# Side-chain changes in a nanobody designed against biotin carboxyl carrier protein

The target was the biotin carboxyl carrier protein of acetyl-CoA carboxylase from Eubacteriales.

Target sequence: MEFDKIVKLIHAVGESGLSEFSFEEGALKISMRGGEKQGKTVEFLPKAVEIKEEIKEKTAVITGKTVKSPLVGTFYAAPSPEAETFVKKGDTVKKGQVLGIVEAMKLMNEIESEYDGVVEDILIGNEDTVEYGQPLFVIA

Starting nanobody, numbered sequentially along the chain: QVQLVESGGGLVQAGGSLRLSCAASGFTISHGMPAWYRQAPGKEREWVAAITGSSGITKYADSVKGRFTISRDNAKNTVYLQMNSLKPEDTAVYYCYVRMGGEYWGQGTQVTVSA

In silico complex, binder last:
Amino acid sequence: MEFDKIVKLIHAVGESGLSEFSFEEGALKISMRGGEKQGKTVEFLPKAVEIKEEIKEKTAVITGKTVKSPLVGTFYAAPSPEAETFVKKGDTVKKGQVLGIVEAMKLMNEIESEYDGVVEDILIGNEDTVEYGQPLFVIA
Amino acid sequence: QVQLVESGGGLVQAGGSLRLSCAASGFTISHGMPAWYRQAPGKEREWVAAITGSSGITKYADSVKGRFTISRDNAKNTVYLQMNSLKPEDTAVYYCYVRMGGEYWGQGTQVTVSA
Repeated sequence: MEFDKIVKLIHAVGESGLSEFSFEEGALKISMRGGEKQGKTVEFLPKAVEIKEEIKEKTAVITGKTVKSPLVGTFYAAPSPEAETFVKKGDTVKKGQVLGIVEAMKLMNEIESEYDGVVEDILIGNEDTVEYGQPLFVIA
Repeated sequence: QVQLVESGGGLVQAGGSLRLSCAASGFTISHGMPAWYRQAPGKEREWVAAITGSSGITKYADSVKGRFTISRDNAKNTVYLQMNSLKPEDTAVYYCYVRMGGEYWGQGTQVTVSA
């Protein structure tokens, strides 16, 4: 018996108002007994919710302050593909220092650090597409 | 229509200097990423220098660091390359380049450095 069909059976029994249900097919036996909170299979849902929350929490493991993209566009780490990047992991930066460029609508928007500190991580690659509010740099 | 027109090339002796100019029309320099490239006879085109159009941050190829200076004048919509202490290996056609939604190239200007 497929797991999805078992879940559907549990919901049907809960909605039916029965206090007890049993089923037998060959070597397979299924028994269900209603409790004080019958009709809820929420125990299966909390696991799915926890997975979603855990995934979101992993993306929030960034411990430093972030510099985010102000618009949708294309990220450039240097003024030319062959040039040295504006900054590297481990560099000390000051508020107002250019970290990279986001091109949108044929305009080059220079992305400045909002913080004094050290570049802890660079979260985006050269010529990658970025979204509004996407973290680009971690300053610690 | 975007246009890039280079000038200032010519013949110079080793140790000499030249100043290249690139006049832009059809776009605003401060909105793009202007650069200079060069191509020597029989070689692939190589990047020389770049400058950000707004803040004026400059980067250079190792072969020209300390000798060449890229600059811009946003009021004149023009990019410059000051080339000092020229060497015969700097002989090439120099191209103005701008990235702004696409790639735009000038026609090139010949620089020849004699020994």

All structures and binding outcomes here were predicted from models of the interface, not measured.

## M33V and M100S

Binder Met33, in CDR1, lay against target Tyr76, Pro79, Ile101 and Met108, while Met100, in CDR3, rested on target Lys106. Changing them to valine and serine was computed to be favorable, and this design became the baseline. Val33 gave up only Tyr76, Ser100 grazed the target, and binder Ser55 gained a hydrogen bond to target Glu112. A compact side chain may have suited the hydrophobic patch, but neither change was tested alone.

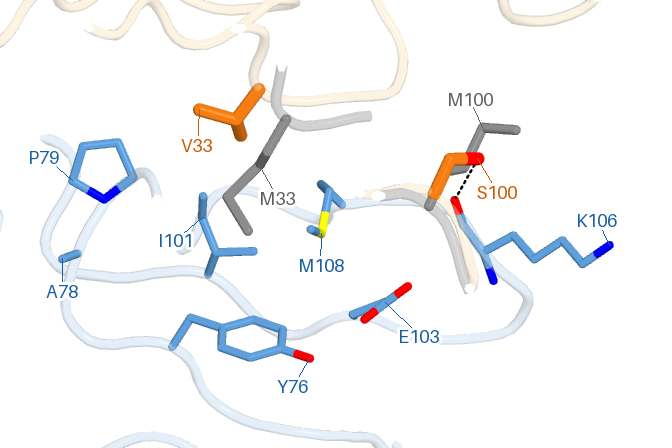
M33V and M100S, with old side chains in gray, new ones in orange, and target residues including Pro79, Lys106 and Met108 in blue. These views use one predicted model apiece and draw its polar contacts as dashes; the discussion ignores those that don't recur across predictions.

## A50V and G101R

In the binder, CDR2 Ala50 sat on target Pro79, and the Gly101 backbone hydrogen-bonded to target Glu103. Valine and arginine at these positions were expected to reduce affinity sharply, so the baseline stood. No reliable binding geometry emerged, and either larger residue could have crowded the interface.

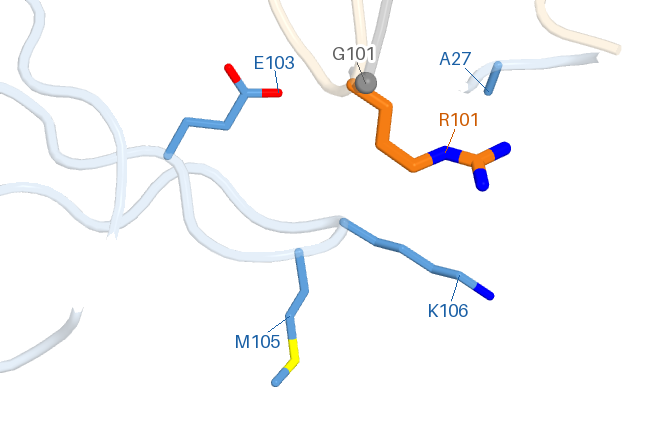
G101R, with target Glu103, Met105 and Lys106.

## G53E

Gly53 in CDR2 only brushed target Glu110. Glutamate here was computed to be strongly unfavorable. The nanobody could not be placed with confidence, though repulsion from Glu110 or the loss of glycine's flexibility seemed plausible causes.

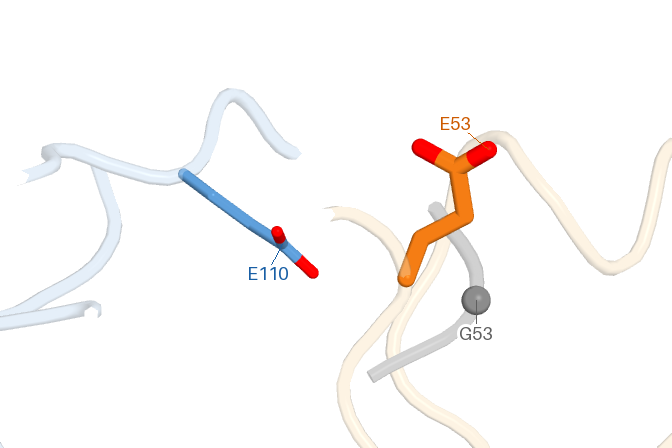
G53E, with target Glu110.

## S54R and S55N

Both CDR2 serines hydrogen-bonded to target Glu110 through their backbones, and the Ser55 side chain bonded to target Glu110 and Glu112. The arginine and asparagine pair was expected to enhance affinity greatly and was carried forward. Those bonds persisted, Asn55 added packing against target Val98 and Glu110, and the binder's Gly53 backbone now bonded to Glu110 too. A closer fit and a positive charge beside the acids probably helped, though the credit belonged to the pair.

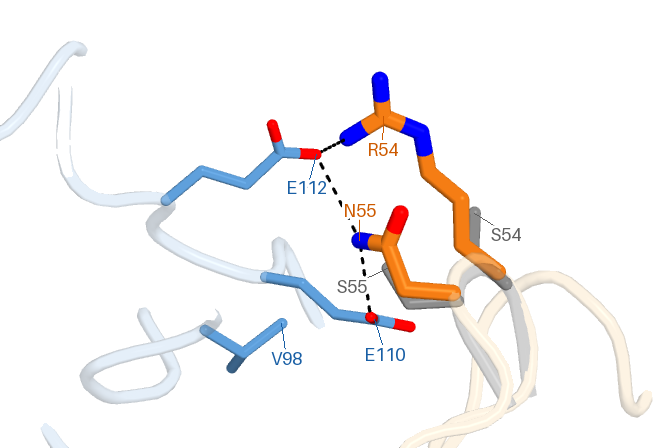
S54R and S55N, with target Val98, Glu110 and Glu112.

## G32F

Gly32 in CDR1 made glancing contact with target Met108 and Glu110. The phenylalanine design was computed to be unfavorable and was dropped. Its ring lay against target Leu107, an added contact that did not explain the result.

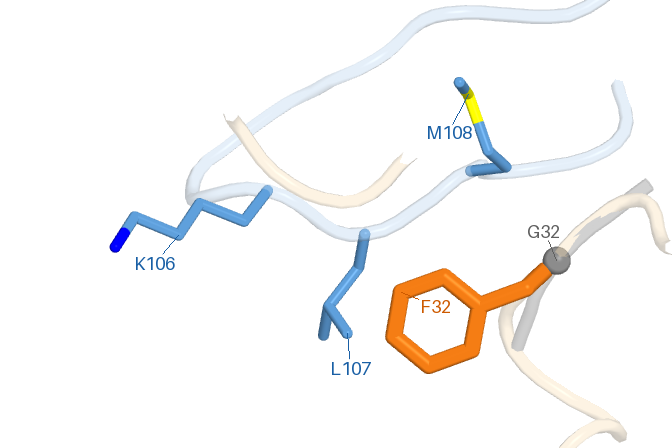
G32F, with target Lys106, Leu107 and Met108.

## K59R and R99S

Lys59 in CDR2 touched target Pro79 and Phe86 and hydrogen-bonded to the backbone of Thr85 and Phe86. Arg99 in CDR3 lay across target Tyr76, Pro81 and Met108. A large reduction in affinity was expected when they became arginine and serine, respectively. There was no trustworthy model of the complex, so a poorly fitting Arg59 and lost packing at position 99 both remained possible.

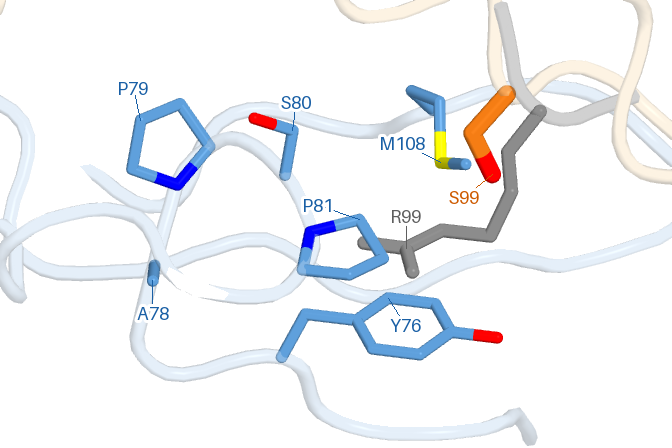
R99S laid onto the earlier design's pose, with target Tyr76, Pro81 and Met108.

## S100T

Binder Ser100 skimmed target Glu103 and Lys106. Adding a methyl group to make threonine was computed to be unfavorable, and serine stayed. Thr100 gained a hydrogen bond to the Lys106 backbone, so the contacts offered no clear reason for the setback.

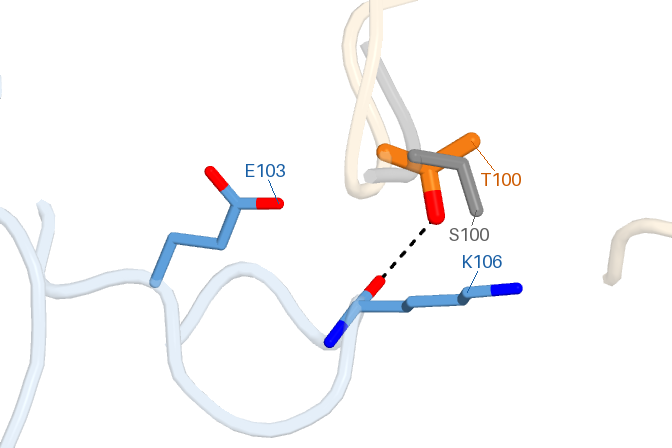
S100T, with target Glu103 and Lys106.

## I57V

Ile57 in CDR2 leaned on target Val98. Trimming it to valine was expected to enhance affinity, and this became the baseline. Val57 reached target Phe86 as well as Val98. In the binder's framework, Tyr37 moved its hydrogen bond from the target's Pro81 backbone to Glu82, and Trp47 picked up target Ser80. The smaller residue may have let this face settle better, despite some lost packing at binder Val33 and Lys59.

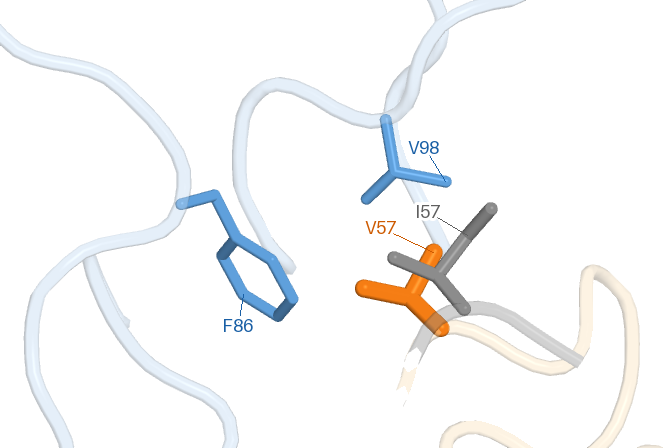
I57V, with target Phe86 and Val98.

## R99H

In this baseline, binder Arg99 formed a salt bridge with target Glu103 and touched Met108. Histidine in its place was computed to be highly unfavorable. His99 contacted target Tyr76 and Met108, but the salt bridge was gone. A shorter, mostly neutral side chain probably could not stand in for arginine, even with new hydrogen bonds from its CDR3 neighbors.

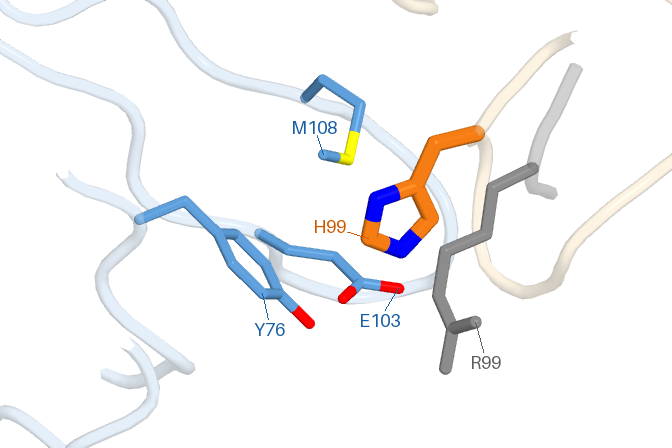
R99H, with target Tyr76, Glu103 and Met108.

## G101P

Binder Gly101 now lay just within reach of target Glu103 and Lys106. With proline there, affinity was expected to fall. Pro101 packed against target Glu103 and the stretch from Met105 to Met108, but its restricted backbone may have cost more than that packing returned.

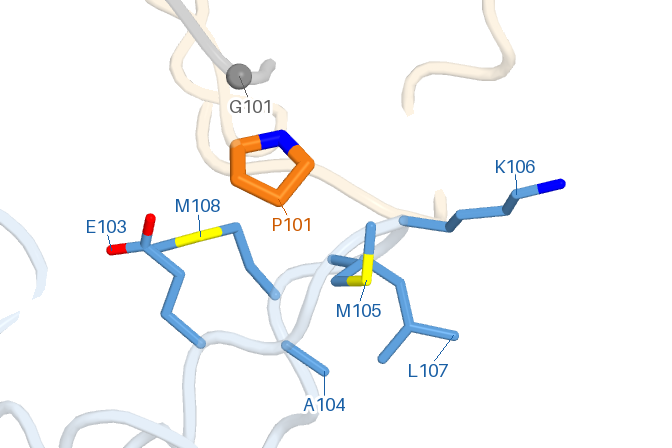
G101P, with the old binder laid onto the new pose and target residues Glu103 through Met108.

## N55D

Binder Asn55 touched target Val98 and hydrogen-bonded to Glu110 and Glu112. The change to aspartate was expected to reduce affinity substantially. Asp55 kept the packing and the backbone bond but lost the side-chain hydrogen bonds, placing a negative charge beside both glutamates. Since the shape hardly changed, repulsion and the missing amide donor were the likely causes.

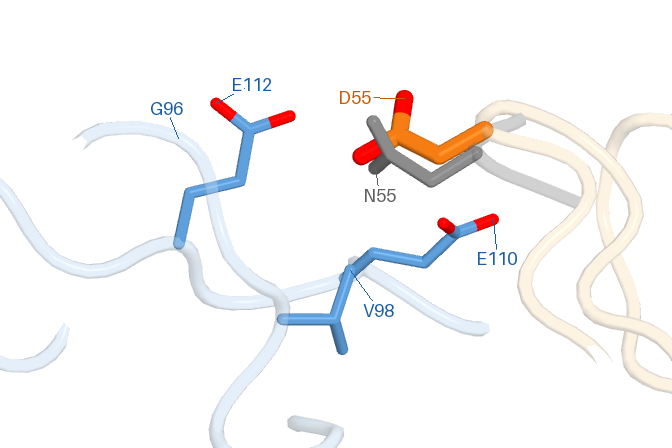
N55D, with target Val98, Glu110 and Glu112.

## S100G and G101P

Binder Ser100 and Gly101 both lightly touched target Lys106, and Gly101 also grazed target Glu103. Together, glycine and proline were computed to be very unfavorable. Gly100 made only marginal contact, and Pro101 packed on Lys106 alone. This design fared worse than proline by itself, suggesting that removing the serine added a cost in that setting.

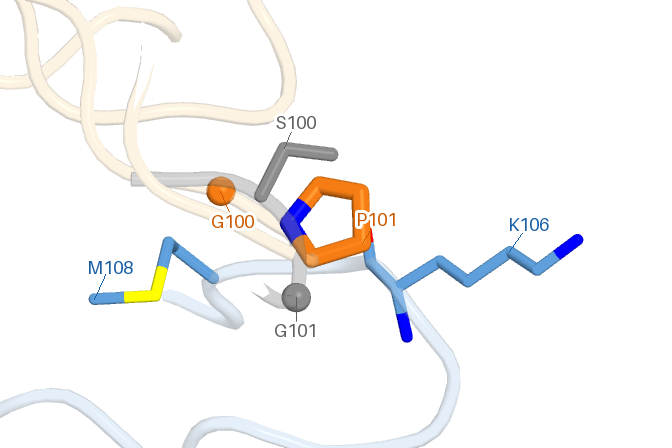
S100G and G101P, with target Lys106 and Met108.

## R54I

Binder Arg54 formed a salt bridge with target Glu112, while packing against Glu110 and offering it a backbone hydrogen bond. Isoleucine was expected to reduce affinity, so arginine remained. Ile54 preserved the Glu110 contacts but not the salt bridge, which pointed to a useful role for the positive charge.

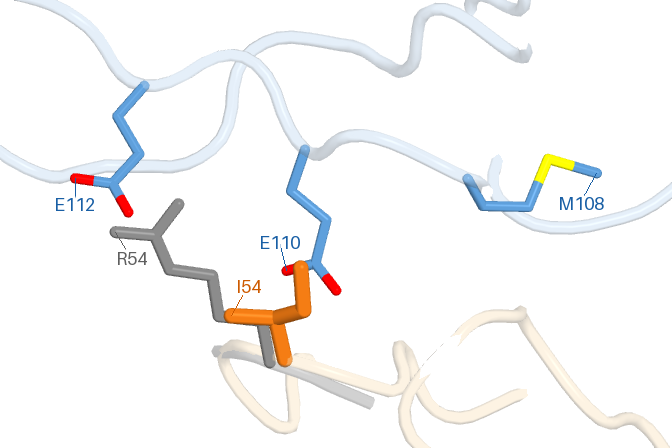
R54I, with target Met108, Glu110 and Glu112.

## R54P and N55S

Binder Arg54 and Asn55 jointly held target Glu110 and Glu112. The design with proline and serine was computed to be markedly unfavorable. Neither new residue bonded to Glu112, Ser55 lacked the packing on target Val98, and Pro54, having no amide hydrogen, lost the backbone bond to Glu110. Serine had been tolerated earlier, which cast suspicion on proline without isolating it.

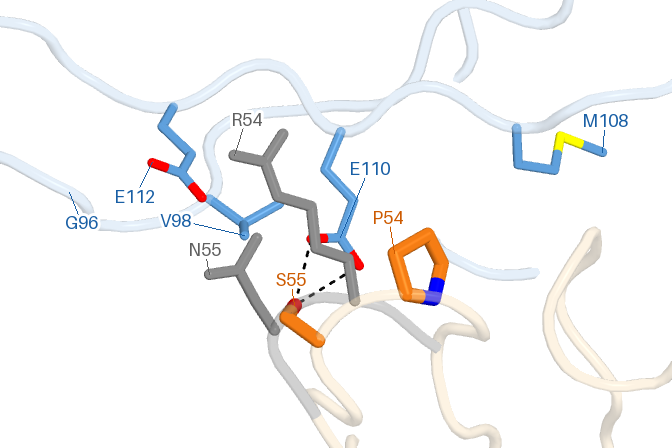
R54P and N55S, with target Val98, Glu110 and Glu112.

## V33D

Binder Val33 nestled against target Pro79 and Met108. Reduced affinity was expected for aspartate, and the baseline held. Asp33 kept Met108, lost Pro79 and came close to target Glu110. A carboxylate was probably a poor match for a nonpolar patch bordered by an acid.

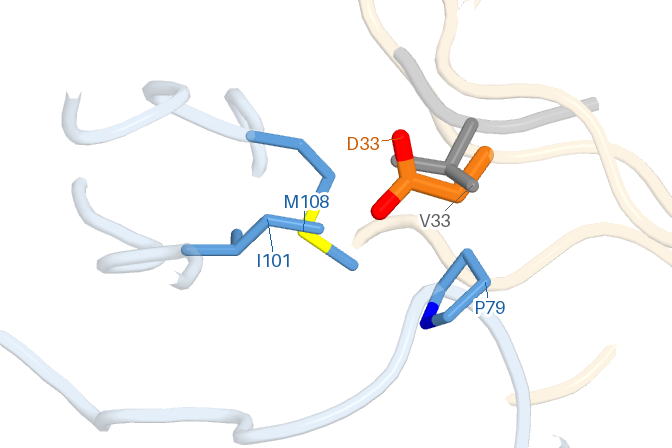
V33D, with target Pro79, Ile101 and Met108.

## A50V and T52I

Binder Ala50 rested on target Pro79, while Thr52, also in CDR2, packed against target Phe86 and Glu110 and hydrogen-bonded to the latter. Valine and isoleucine were computed to be strongly unfavorable, and the model gave no dependable placement. Isoleucine lacked the bonding hydroxyl, but both designs containing A50V had fared this way, so crowding at Pro79 was also plausible.

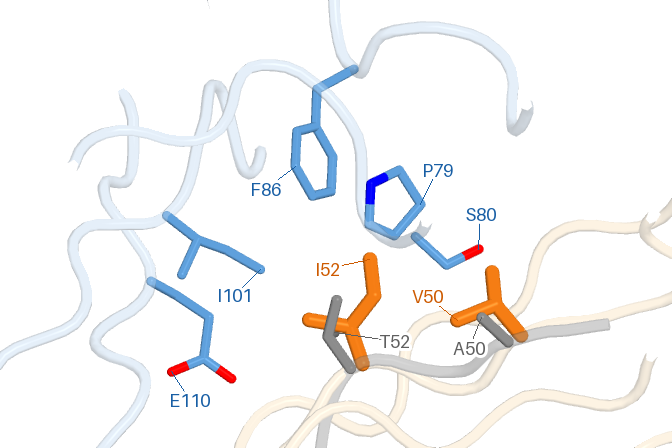
A50V and T52I, with target Pro79, Phe86 and Glu110.

## G101L

Binder Gly101 had only faint contact with target Glu103 and Lys106. Leucine was expected to reduce affinity and was not kept. Leu101 packed against target Met105 and Lys106, but as with proline, extra contact brought no predicted benefit, perhaps because the loop relied on glycine's backbone freedom.

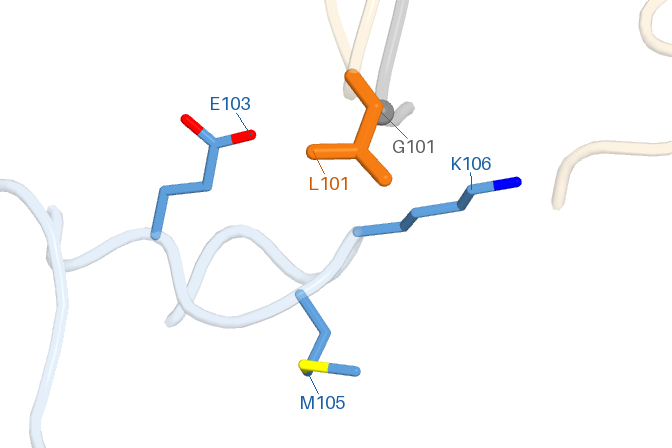
G101L, with target Glu103, Met105 and Lys106.

## M33V, S54R, S55N, I57V and M100S together

The best design was the baseline established by I57V. It carried these five changes, which together were expected to enhance affinity greatly over the starting nanobody.

Final sequence: QVQLVESGGGLVQAGGSLRLSCAASGFTISHGVPAWYRQAPGKEREWVAAITGRNGVTKYADSVKGRFTISRDNAKNTVYLQMNSLKPEDTAVYYCYVRSGGEYWGQGTQVTVSA

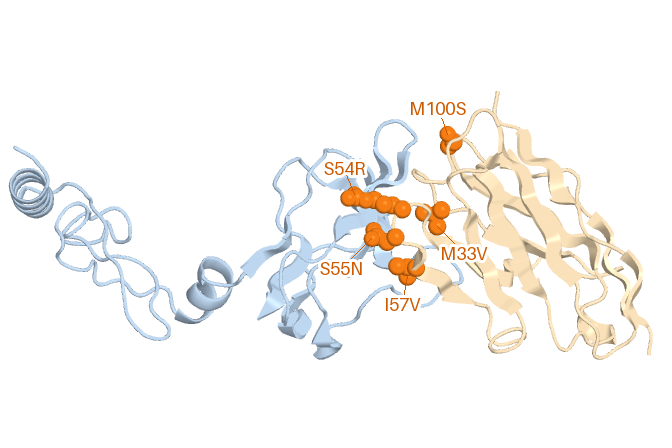
The whole final complex, with the target in pale blue, the binder in pale orange and side chains that differ from the start as orange spheres.

## What this target wanted from a binder

The predictions favored a CDR2 that met target Glu110 and Glu112 with hydrogen-bond donors and positive charge. In the binder, that meant a hydroxyl at Thr52, free backbone amides from Gly53 through Asn55, arginine at 54 and a neutral amide at 55. Long basic side chains suited the other acidic sites, with binder Lys59 pairing with target Glu84 and binder Arg99 with target Glu103.

On the nonpolar surface, the models favored compact binder residues: Val33 against target Pro79 and Met108, Ala50 against target Pro79, and Val57 against target Phe86 and Val98. Binder His31 paired backbone to backbone with target Met108, and framework Tyr37 and Trp47 covered the target loop around Glu82, although these three were never varied.

The predictions argued against acidic residues at binder positions 33, 53 and 55, against giving up arginine at 54 or 99, and against replacing the glycines at 32, 53 and 101. Proline at 54 and larger residues at 50 and 52 looked risky, though they were only tested in pairs. Extra contact with target Met105 through Leu107 brought no computed gain, and small residues were favored at binder positions 100 and 101.